Minibinder against a flavin reductase domain protein (FMN-binding protein): a mutation-by-mutation walkthrough

The target is the flavin reductase domain protein FMN-binding protein; the sequence used may be one domain of it.

Target sequence: MRYAYRLLHPRPALVVVAKNEKTNAMALAWHMPVEESKVAIAVDRENYTYELIAKSKEFTLNVLSIDKLDLIWKVGTYSGREIDKIKEFGIELEEGVKIETPHIKGCLGYLECKVLDEIKLEEHSIFIAEIVHAWADKRYFKEVWLEKAKIAMHVGKKFFTTPSEYFKPSE

Starting minibinder: SEAEEAEEAAMSPEEKVENRRLFLAARARLKELSDDGEEGEDQARAIMADMKKKLSTRTYLILKQRFWWLFLA

Backbone model:
């Protein structure tokens, strides 16, 4: 089936930040919690962000509100090869708590990640990473994201959404 | 990368002009294909395969990222 992988969308549209000599931000929808303390991300080896992560062995994952949709789109569509996205898009960064890689000021929450392993597929690598620090804004996250958090989610192509009304099982 | 920058630094003035001409033409064509569904995606993939052969590595990768949503998630 063409576009079969889109059956696994919508999913959170995160912004990954990576730093080696330069700092870059990129939109990332292909991620998975692996264990309580680990995450996997899939990154195209031709992306500028891959080069930074492969060298630094660090990255942050930043959860943003759908209100930041235009920023998410821009960081996913422009290459760090052509512009300094941090400067050009006015992205404010804060120093990492446990790692050298910064996170985005004003995000709803972030994960600080250290690479443990890399699995190379045809075009993408899967980075397996330890979550060494995590933070979430208590106005929007209490054990889970609250509905008012309006976390950004990617549907496919140019379509994005945000969680709607939550439901609980009857039992 | 350093290799991508060295490739471009080694290009003649004529090669640089051609590189930019090809990039602009491909960008314009890819923009036209934005809403054409599966047929548009197939044509876009053909353009990118052609441009991978003709553009500098750096310029090709910039183009690929600019239109990622035509091909990827």
């Amino acid at each position: 089936m063409r576009y079969a992988y889109r059956l696994l969308h919508p999913r959170p549209a995160l912004v990954v930040v990576a730093k080696n000599e330069k700092t870059n931000a990129m939109a990332l929808a292909w991620h998975m919690p692996v264990e309580e303390s680990k995450v996997a991300i899939a990154v195209d080896r031709e992306n500028y962000t891959y080069e930074l992560i492969a060298k630094s062995k660090e990255f942050t994952l930043n959860v943003l509100s759908i209100d930041k949709l235009d920023l998410i789109w821009k960081v996913g569509t422009y290459s760090g090869r052509e512009i300094d996205k941090i400067k050009e898009f006015g992205i404010e960064l804060e120093e990492g708590v446990k790692i050298e890689t910064p996170h985005i000021k004003g995000c709803l929450g972030y994960l600080e990640c250290k690479v443990l392993d890399e699995i190379k597929l045809e075009e993408h690598s899967i980075f397996i990473a330890e979550i060494v620090h995590a933070w979430a804004d208590k106005r929007y996250f209490k054990e889970v994201w609250l509905e008012k958090a309006k976390i950004a989610m990617h549907v496919g192509k140019k379509f994005f959404t945000t969680p709607s009304e939550y439901f609980k099982p009857s039992e | 990368s350093e290799a991508e920058e060295a490739e471009e630094a080694a290009m003649s003035p004529e090669e640089k002009v051609e590189n930019r001409r090809l990039f602009l033409a491909a960008r314009a064509r890819l923009k036209e294909l934005s809403d054409d569904g599966e047929e548009g995606e197939d044509q876009a993939r053909a353009i990118m395969a052609d441009m991978k052969k003709k553009l500098s590595t750096r310029t090709y990768l910039i183009l690929k990222q600019r239109f990622w949503w035509l091909f990827l998630a």

Every effect below comes from how a structure prediction model scores the interface, so structures and outcomes alike are computed, not measured.

The first variant is E41K/K64R, both on the binder. The way I see it, this pair is a predicted loss for binding, so the starting design stays the incumbent. Glu41, on helix 3, forms a salt bridge with the target's Arg2 and also hydrogen-bonds to and packs against the target's Tyr3. Lys41 keeps the Tyr3 contacts but loses the salt bridge, probably because it sets a positive charge near Arg2. On helix 4, Arg64 pairs with target Asp44 and Glu46 just as Lys64 did, so nothing visible is gained there.

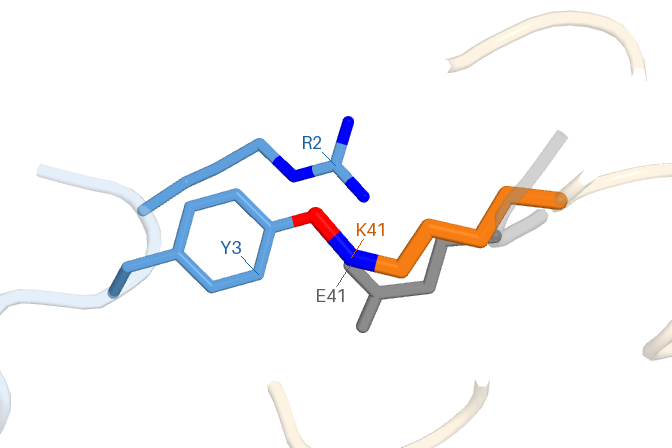
Close-up of E41K with target residues Arg2 and Tyr3; the old side chain is gray, the new one orange and the target blue. Each close-up shows one of several predicted models, with close polar atoms joined by dashes; the description keeps to bonds found in a majority of the models.

Next comes R66H/L72Q on the target: probable wash, by prediction, and the incumbent is unchanged. Both positions are on helix 4. Arg66 packs on target Thr77 and Tyr78, shares a backbone-to-backbone hydrogen bond with Thr77 and forms a salt bridge with Glu82. His66 drops the Thr77 and Tyr78 contacts but hydrogen-bonds to Glu82 and packs on it, and that remaining polar contact may be why little changes. Leu72 loses its backbone hydrogen bond to target Tyr5, while the binder's Ala73 picks one up.

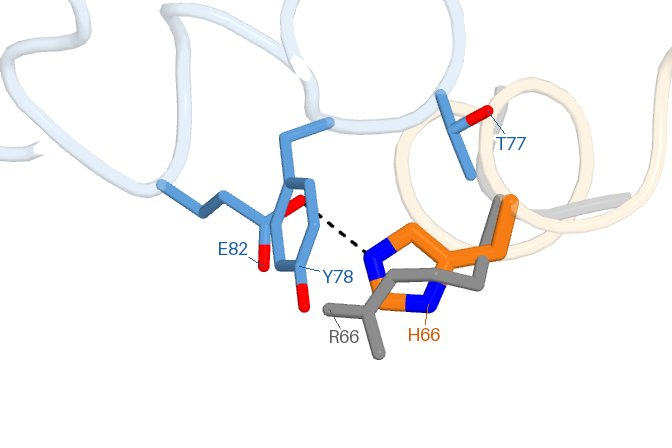
Close-up of R66H with target residues Thr77, Tyr78 and Glu82.

The variant L61E/I62L/L72Y changes three more helix 4 positions. After these mutations, the predicted affinity for the target is much lower, and the incumbent stands. Leu61 had packed on target Glu46 and Arg81, Ile62 on Arg81 and Glu82, and Leu72 had held Tyr5 through its backbone. The model no longer settles on a believable binding arrangement, so there are no new contacts to read. Trading greasy Leu61 for a charged residue may contribute, but the three mutations can't be separated.

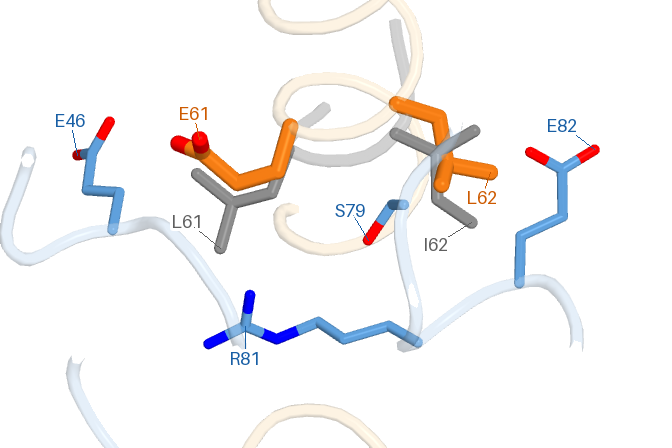
Close-up of L61E and I62L with target residues Glu46, Ser79, Arg81 and Glu82.

Quick pass on E4P/K52N/L61A: it seems to hurt binding in the prediction, and the incumbent is kept. Glu4, on helix 1, has a salt bridge with target Arg81, although it also sits near the like-charged Glu51. Pro4 has almost no contact, and the neighboring Glu5 takes over the Arg81 salt bridge. Asn52, on helix 3, loses Lys52's salt bridge with target Glu46. Ala61 still touches Glu46 but no longer reaches Arg81, which fits its smaller side chain.

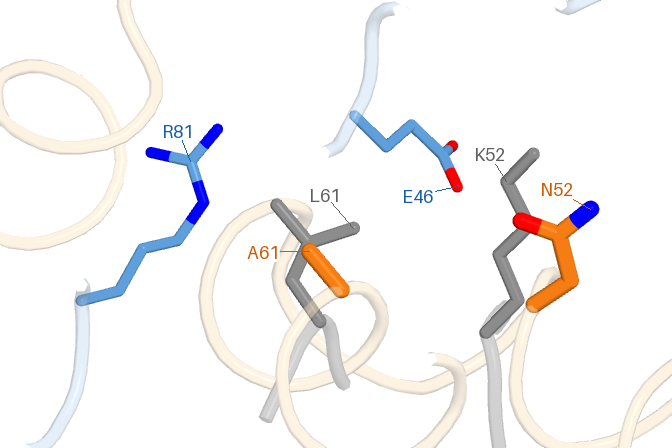
Close-up of L61A and K52N with target residues Glu46 and Arg81.

Computationally, the binder carrying D42P/R66Q binds unfavorably compared with the incumbent, which therefore stays. Asp42, on helix 3, forms a salt bridge with target Arg2; Pro42 makes no steady contact. Gln66 keeps the backbone hydrogen bond to Thr77 but loses the packing on Thr77 and Tyr78 and the salt bridge with Glu82. The likely common thread is lost charge pairing, since neither new side chain is charged.

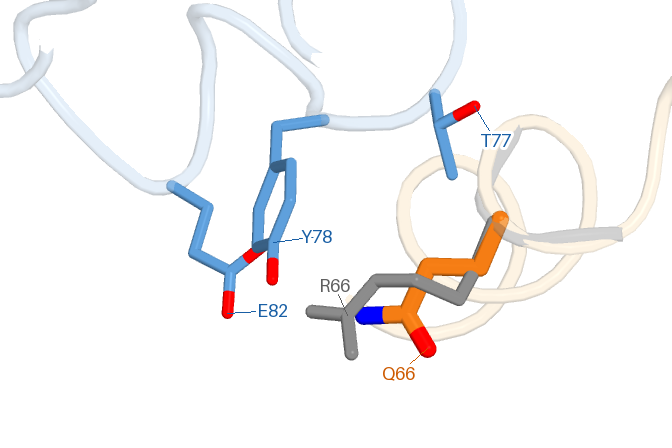
Close-up of R66Q with target residues Thr77, Tyr78 and Glu82.

The thing to know about R58H/L61R is that it weakens the predicted interaction with the target, so neither mutation is carried forward. Arg58 packs on target Arg81 and hydrogen-bonds to its backbone; His58 keeps only the packing. Arg61 gains a salt bridge with Glu46 but brings a positive charge close to Arg81, which may offset that gain. Elsewhere, the binder's Glu38 and Glu41 both lose their salt bridges with Arg2, and Trp68 loses its packing on target Trp73.

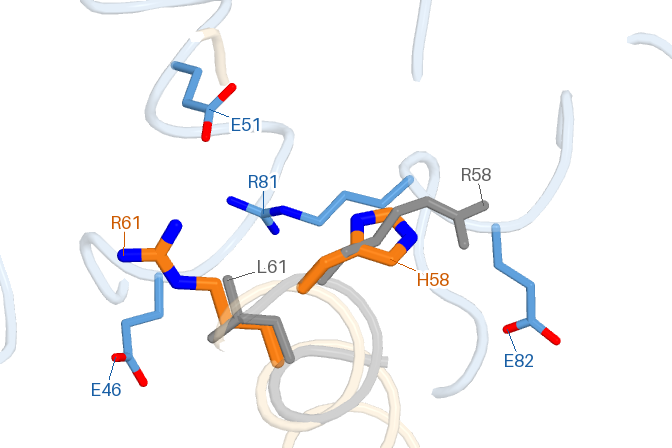
Close-up of L61R and R58H with target residues Glu46, Glu51, Arg81 and Glu82.

Now S1H/E38W. The way I see it, this is a predicted loss for binding, and the incumbent holds. His1, in the N-terminal loop, packs on target Glu51, where Ser1 had little contact. Glu38, on helix 3, had packed on Arg2 and Tyr3, with a salt bridge and a backbone hydrogen bond to Arg2. Trp38 gives all that up and packs on target Lys157 instead. A plausible reason for the loss is that tryptophan can't supply the negative charge that suits Arg2.

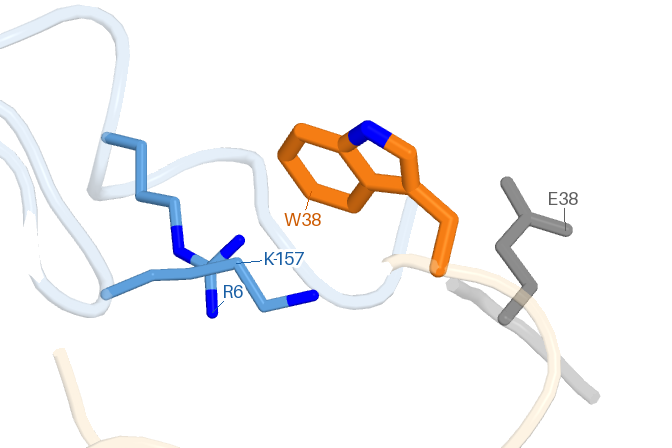
Close-up of E38W with target residues Arg6 and Lys157, the old binder laid onto the new pose.

E4A/I62L on the target: probable impairment, and a large one by prediction, so the incumbent remains. Ala4 makes no steady contact where Glu4 had paired with Arg81, and alanine has no charge to replace that pairing. Leu62 still packs on target Glu82 but not on Arg81. Arg58 gains a salt bridge with Glu82 while losing its hydrogen bond to the Arg81 backbone, and the backbone link between Arg66 and Thr77 also goes.

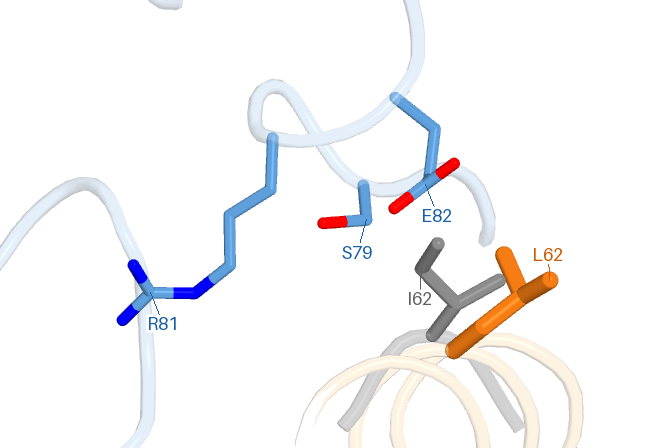
Close-up of I62L with target residues Ser79, Arg81 and Glu82.

The variant L61R/F71H revisits position 61 with a different partner. After these mutations, the predicted affinity for the target is much lower, and the incumbent stays. Arg61 still packs on Glu46 and Arg81, and adds a salt bridge with Glu82 and a hydrogen bond to Ser79. It also crowds a positive charge against Arg81, and the binder's Glu4 loses all its contacts there, which may account for part of the drop. His71 loses the slight touch Phe71 had on Tyr5.

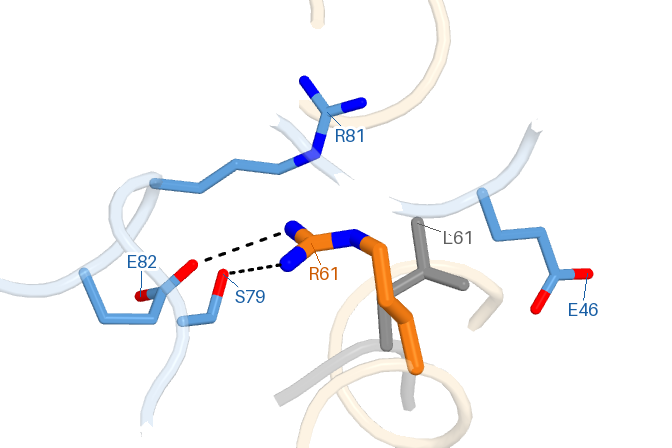
Close-up of L61R with target residues Glu46, Ser79, Arg81 and Glu82.

Quick pass on Y60P/L61F/L72V: it seems to hurt binding badly in the prediction, leaving the incumbent in place. Tyr60 had only a slight contact with target Glu46, so its side chain was not doing much. Again the model finds no dependable placement for the binder, and contacts can't be compared. Proline is a poor fit inside a helix, so Y60P is a reasonable suspect, though not an isolated one.

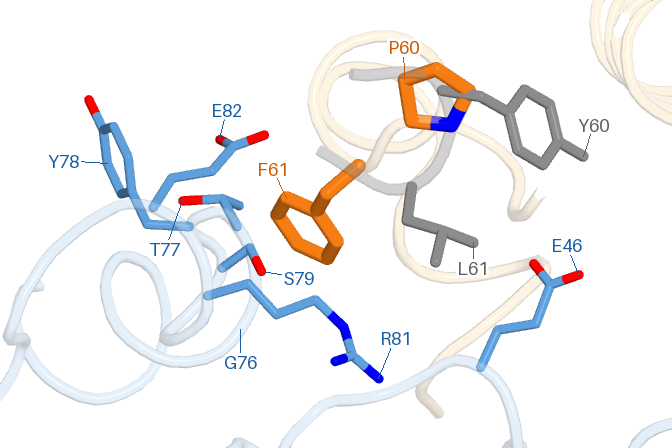
Close-up of L61F and Y60P with target residues Glu46, Gly76, Thr77, Tyr78, Ser79, Arg81 and Glu82.

Computationally, the binder carrying E4D/L61K/K64L binds very unfavorably compared with the incumbent, which is kept. Asp4 retains the acid on a shorter side chain, Lys61 puts a charge where a greasy residue sat, and Leu64 removes the positive charge that had paired with target Asp44 and Glu46. No trustworthy pose comes out, so the blame can't be divided; the lost charge at position 64 is one likely contributor.

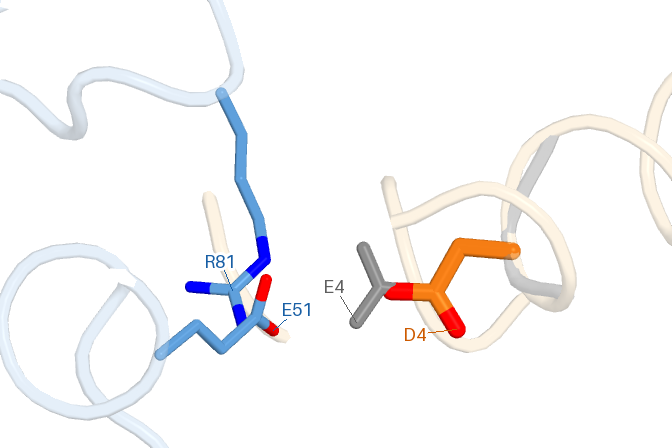
Close-up of E4D with target residues Glu51 and Arg81, the variant laid onto the earlier design's pose.

The thing to know about E41I/Q65M/R66Q is that it weakens the predicted interaction with the target, and the incumbent survives. Ile41 has only faint contact with Arg2 and Tyr3, probably because it lacks the acid that paired with Arg2. Met65 packs more widely than Gln65, reaching target Met26 and Gly76, but loses the side-chain hydrogen bond to the Gly76 backbone. Gln66 is left with slight contact to Thr77 and Glu82. Trp68 also loses its contacts with Trp73 and Thr77.

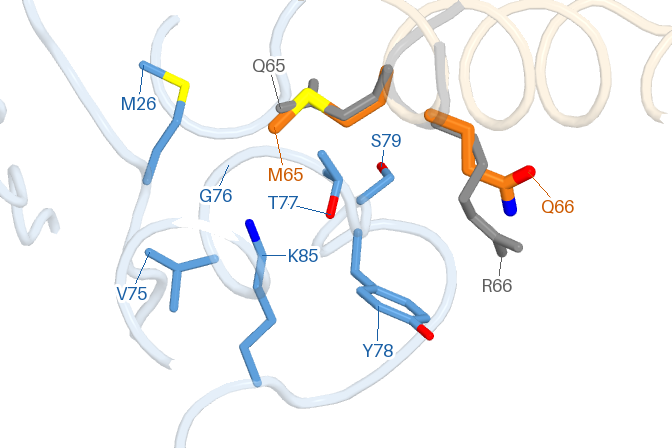
Close-up of Q65M and R66Q with target residues Met26, Val75, Gly76, Thr77, Tyr78, Ser79 and Lys85.

Next is K31V/R66Y. The way I see it, this pair is a predicted gain for binding, and both mutations are carried forward in a new incumbent. Position 31, on helix 2, has no steady target contact before or after. Tyr66 packs on Thr77 but gives up Arg66's salt bridge with Glu82 and its backbone hydrogen bond. Elsewhere, Asp35 gains a salt bridge with target Lys158, and Ser34 a backbone hydrogen bond to Lys157. Those new links may help, but the contacts don't settle which mutation matters.

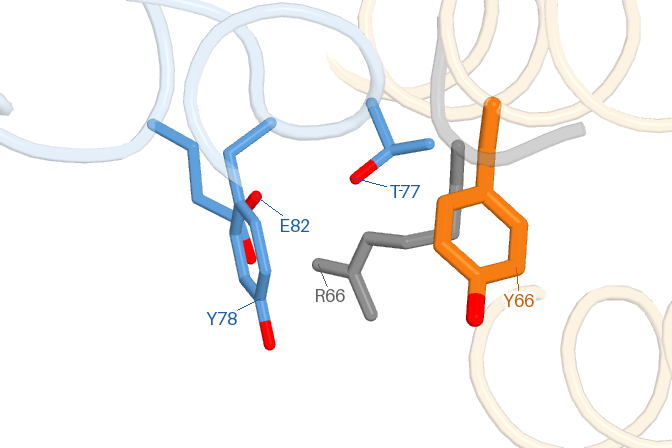
Close-up of R66Y with target residues Thr77, Tyr78 and Glu82.

Built on that design, T59S/Y66G/W68F on the target: probable improvement, by prediction. All three helix 4 mutations are carried forward, and this becomes the incumbent. Position 59 makes no steady contact either way. Gly66 only grazes Thr77, and Phe68 still packs on target Trp30 but not on His124. Arg27 gains a salt bridge with Glu82, while Trp69 and Ala73 each lose a hydrogen bond. The contacts as a whole don't clearly explain the gain; Phe68 at least stays aromatic beside Trp30.

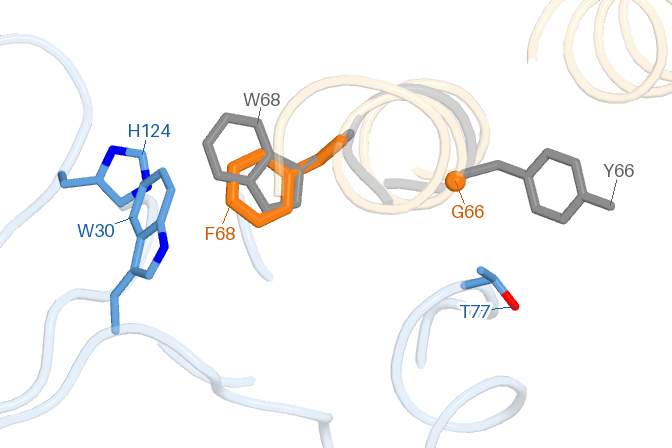
Close-up of W68F and Y66G with target residues Trp30, Thr77 and His124.

The variant R20E/Q43L/L70E starts from the new incumbent. After these mutations, the predicted affinity for the target is lower, so none is kept. Positions 20 and 43 have no steady target contact before or after. Leu70, on helix 4, packs on target Trp73; Glu70 swaps that for a salt bridge with Lys157 and a backbone hydrogen bond to Arg6. The likely cost is greasy contact with an aromatic residue. Arg27 also loses its salt bridge with Glu82.

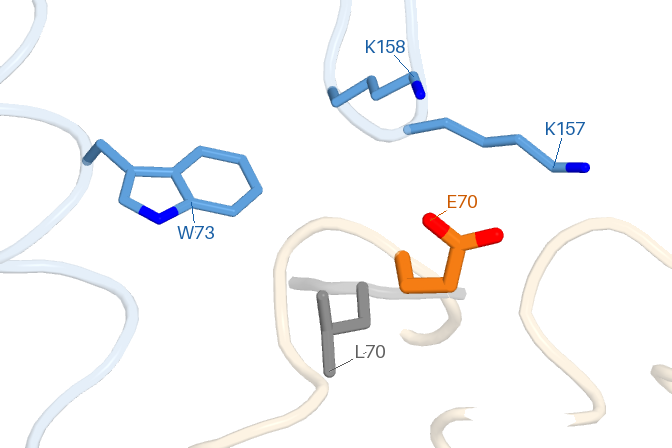
Close-up of L70E with target residues Trp73, Lys157 and Lys158.

Quick pass on L24A/Q43L/L70E: it seems to hurt binding in the prediction, and the incumbent stays. Position 24, on helix 2, has no steady target contact with either residue. Glu70 again trades Trp73 for Lys157, and Arg27 again loses Glu82. L70E is a natural suspect because it is the only mutation here at a contacting position, but Q43L came along both times, so the case isn't closed.

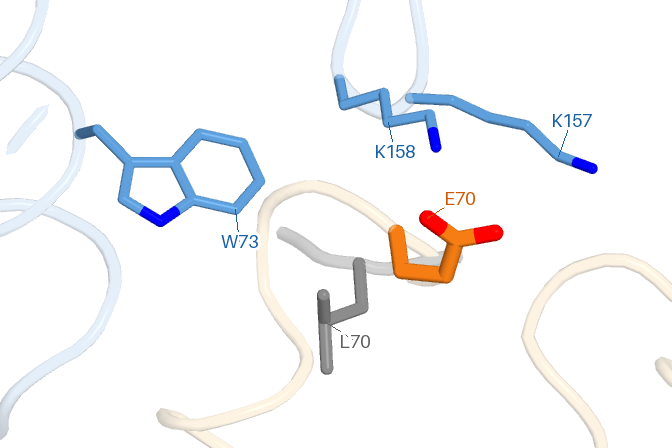
Close-up of L70E with target residues Trp73, Lys157 and Lys158.

Computationally, the binder carrying D35Q/L61F/L72F binds very unfavorably compared with the incumbent, which is retained. Gln35 loses the salt bridge with Lys158, as expected for an uncharged side chain. Phe61 still packs on Glu46 and Arg81, and Phe72 keeps the backbone hydrogen bond to Tyr5. Ala73 loses its backbone bond to Arg6. These changes look too small to explain so large a drop.

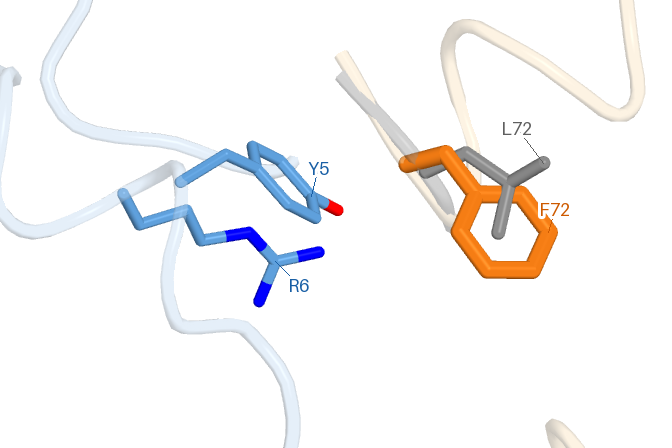
Close-up of L72F with target residues Tyr5 and Arg6.

The overall best is therefore the incumbent carrying K31V, T59S, R66G and W68F relative to the start, and it is predicted to be far better than the starting design.

Final sequence: SEAEEAEEAAMSPEEKVENRRLFLAARARLVELSDDGEEGEDQARAIMADMKKKLSTRSYLILKQGFFWLFLA

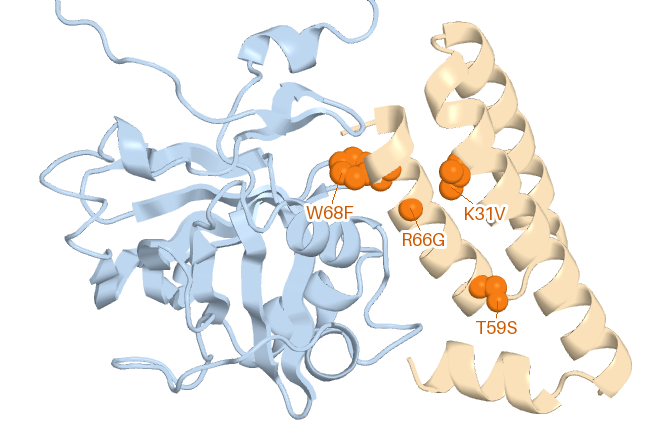
The whole final complex, with the target pale blue, the binder pale orange and the side chains that differ from the start shown as orange spheres.

So what does this target want from a binder? The predictions favor acids facing its basic patches: Glu38, Glu41 and Asp42 toward Arg2, Glu4 toward Arg81, and Asp35 toward Lys158. Every variant that altered one of these scored worse, though always with other mutations alongside. Basic residues suit the acidic side, with Lys64 facing Asp44 and Glu46, and Arg27 facing Glu82.

Along helix 4, keep Leu61 and Ile62. Alanine, phenylalanine and charged residues at 61 all appeared in losing combinations, as did leucine at 62. Leu70 looks best left greasy against Trp73, and an aromatic at 68 suits Trp30. Gln65 seems worth keeping for its hydrogen bonds to the target's backbone. Position 66 is more forgiving: arginine isn't essential, and glycine sits in the best design, though its own contribution was never isolated. Position 72 is less clear, since glutamine came through in a neutral pair while tyrosine, valine and phenylalanine appeared only in heavy losses.

What to avoid, on these predictions, is positive charge near Arg2 or Arg81, proline within the contacting helices, and giving up an established charge pair for new packing elsewhere.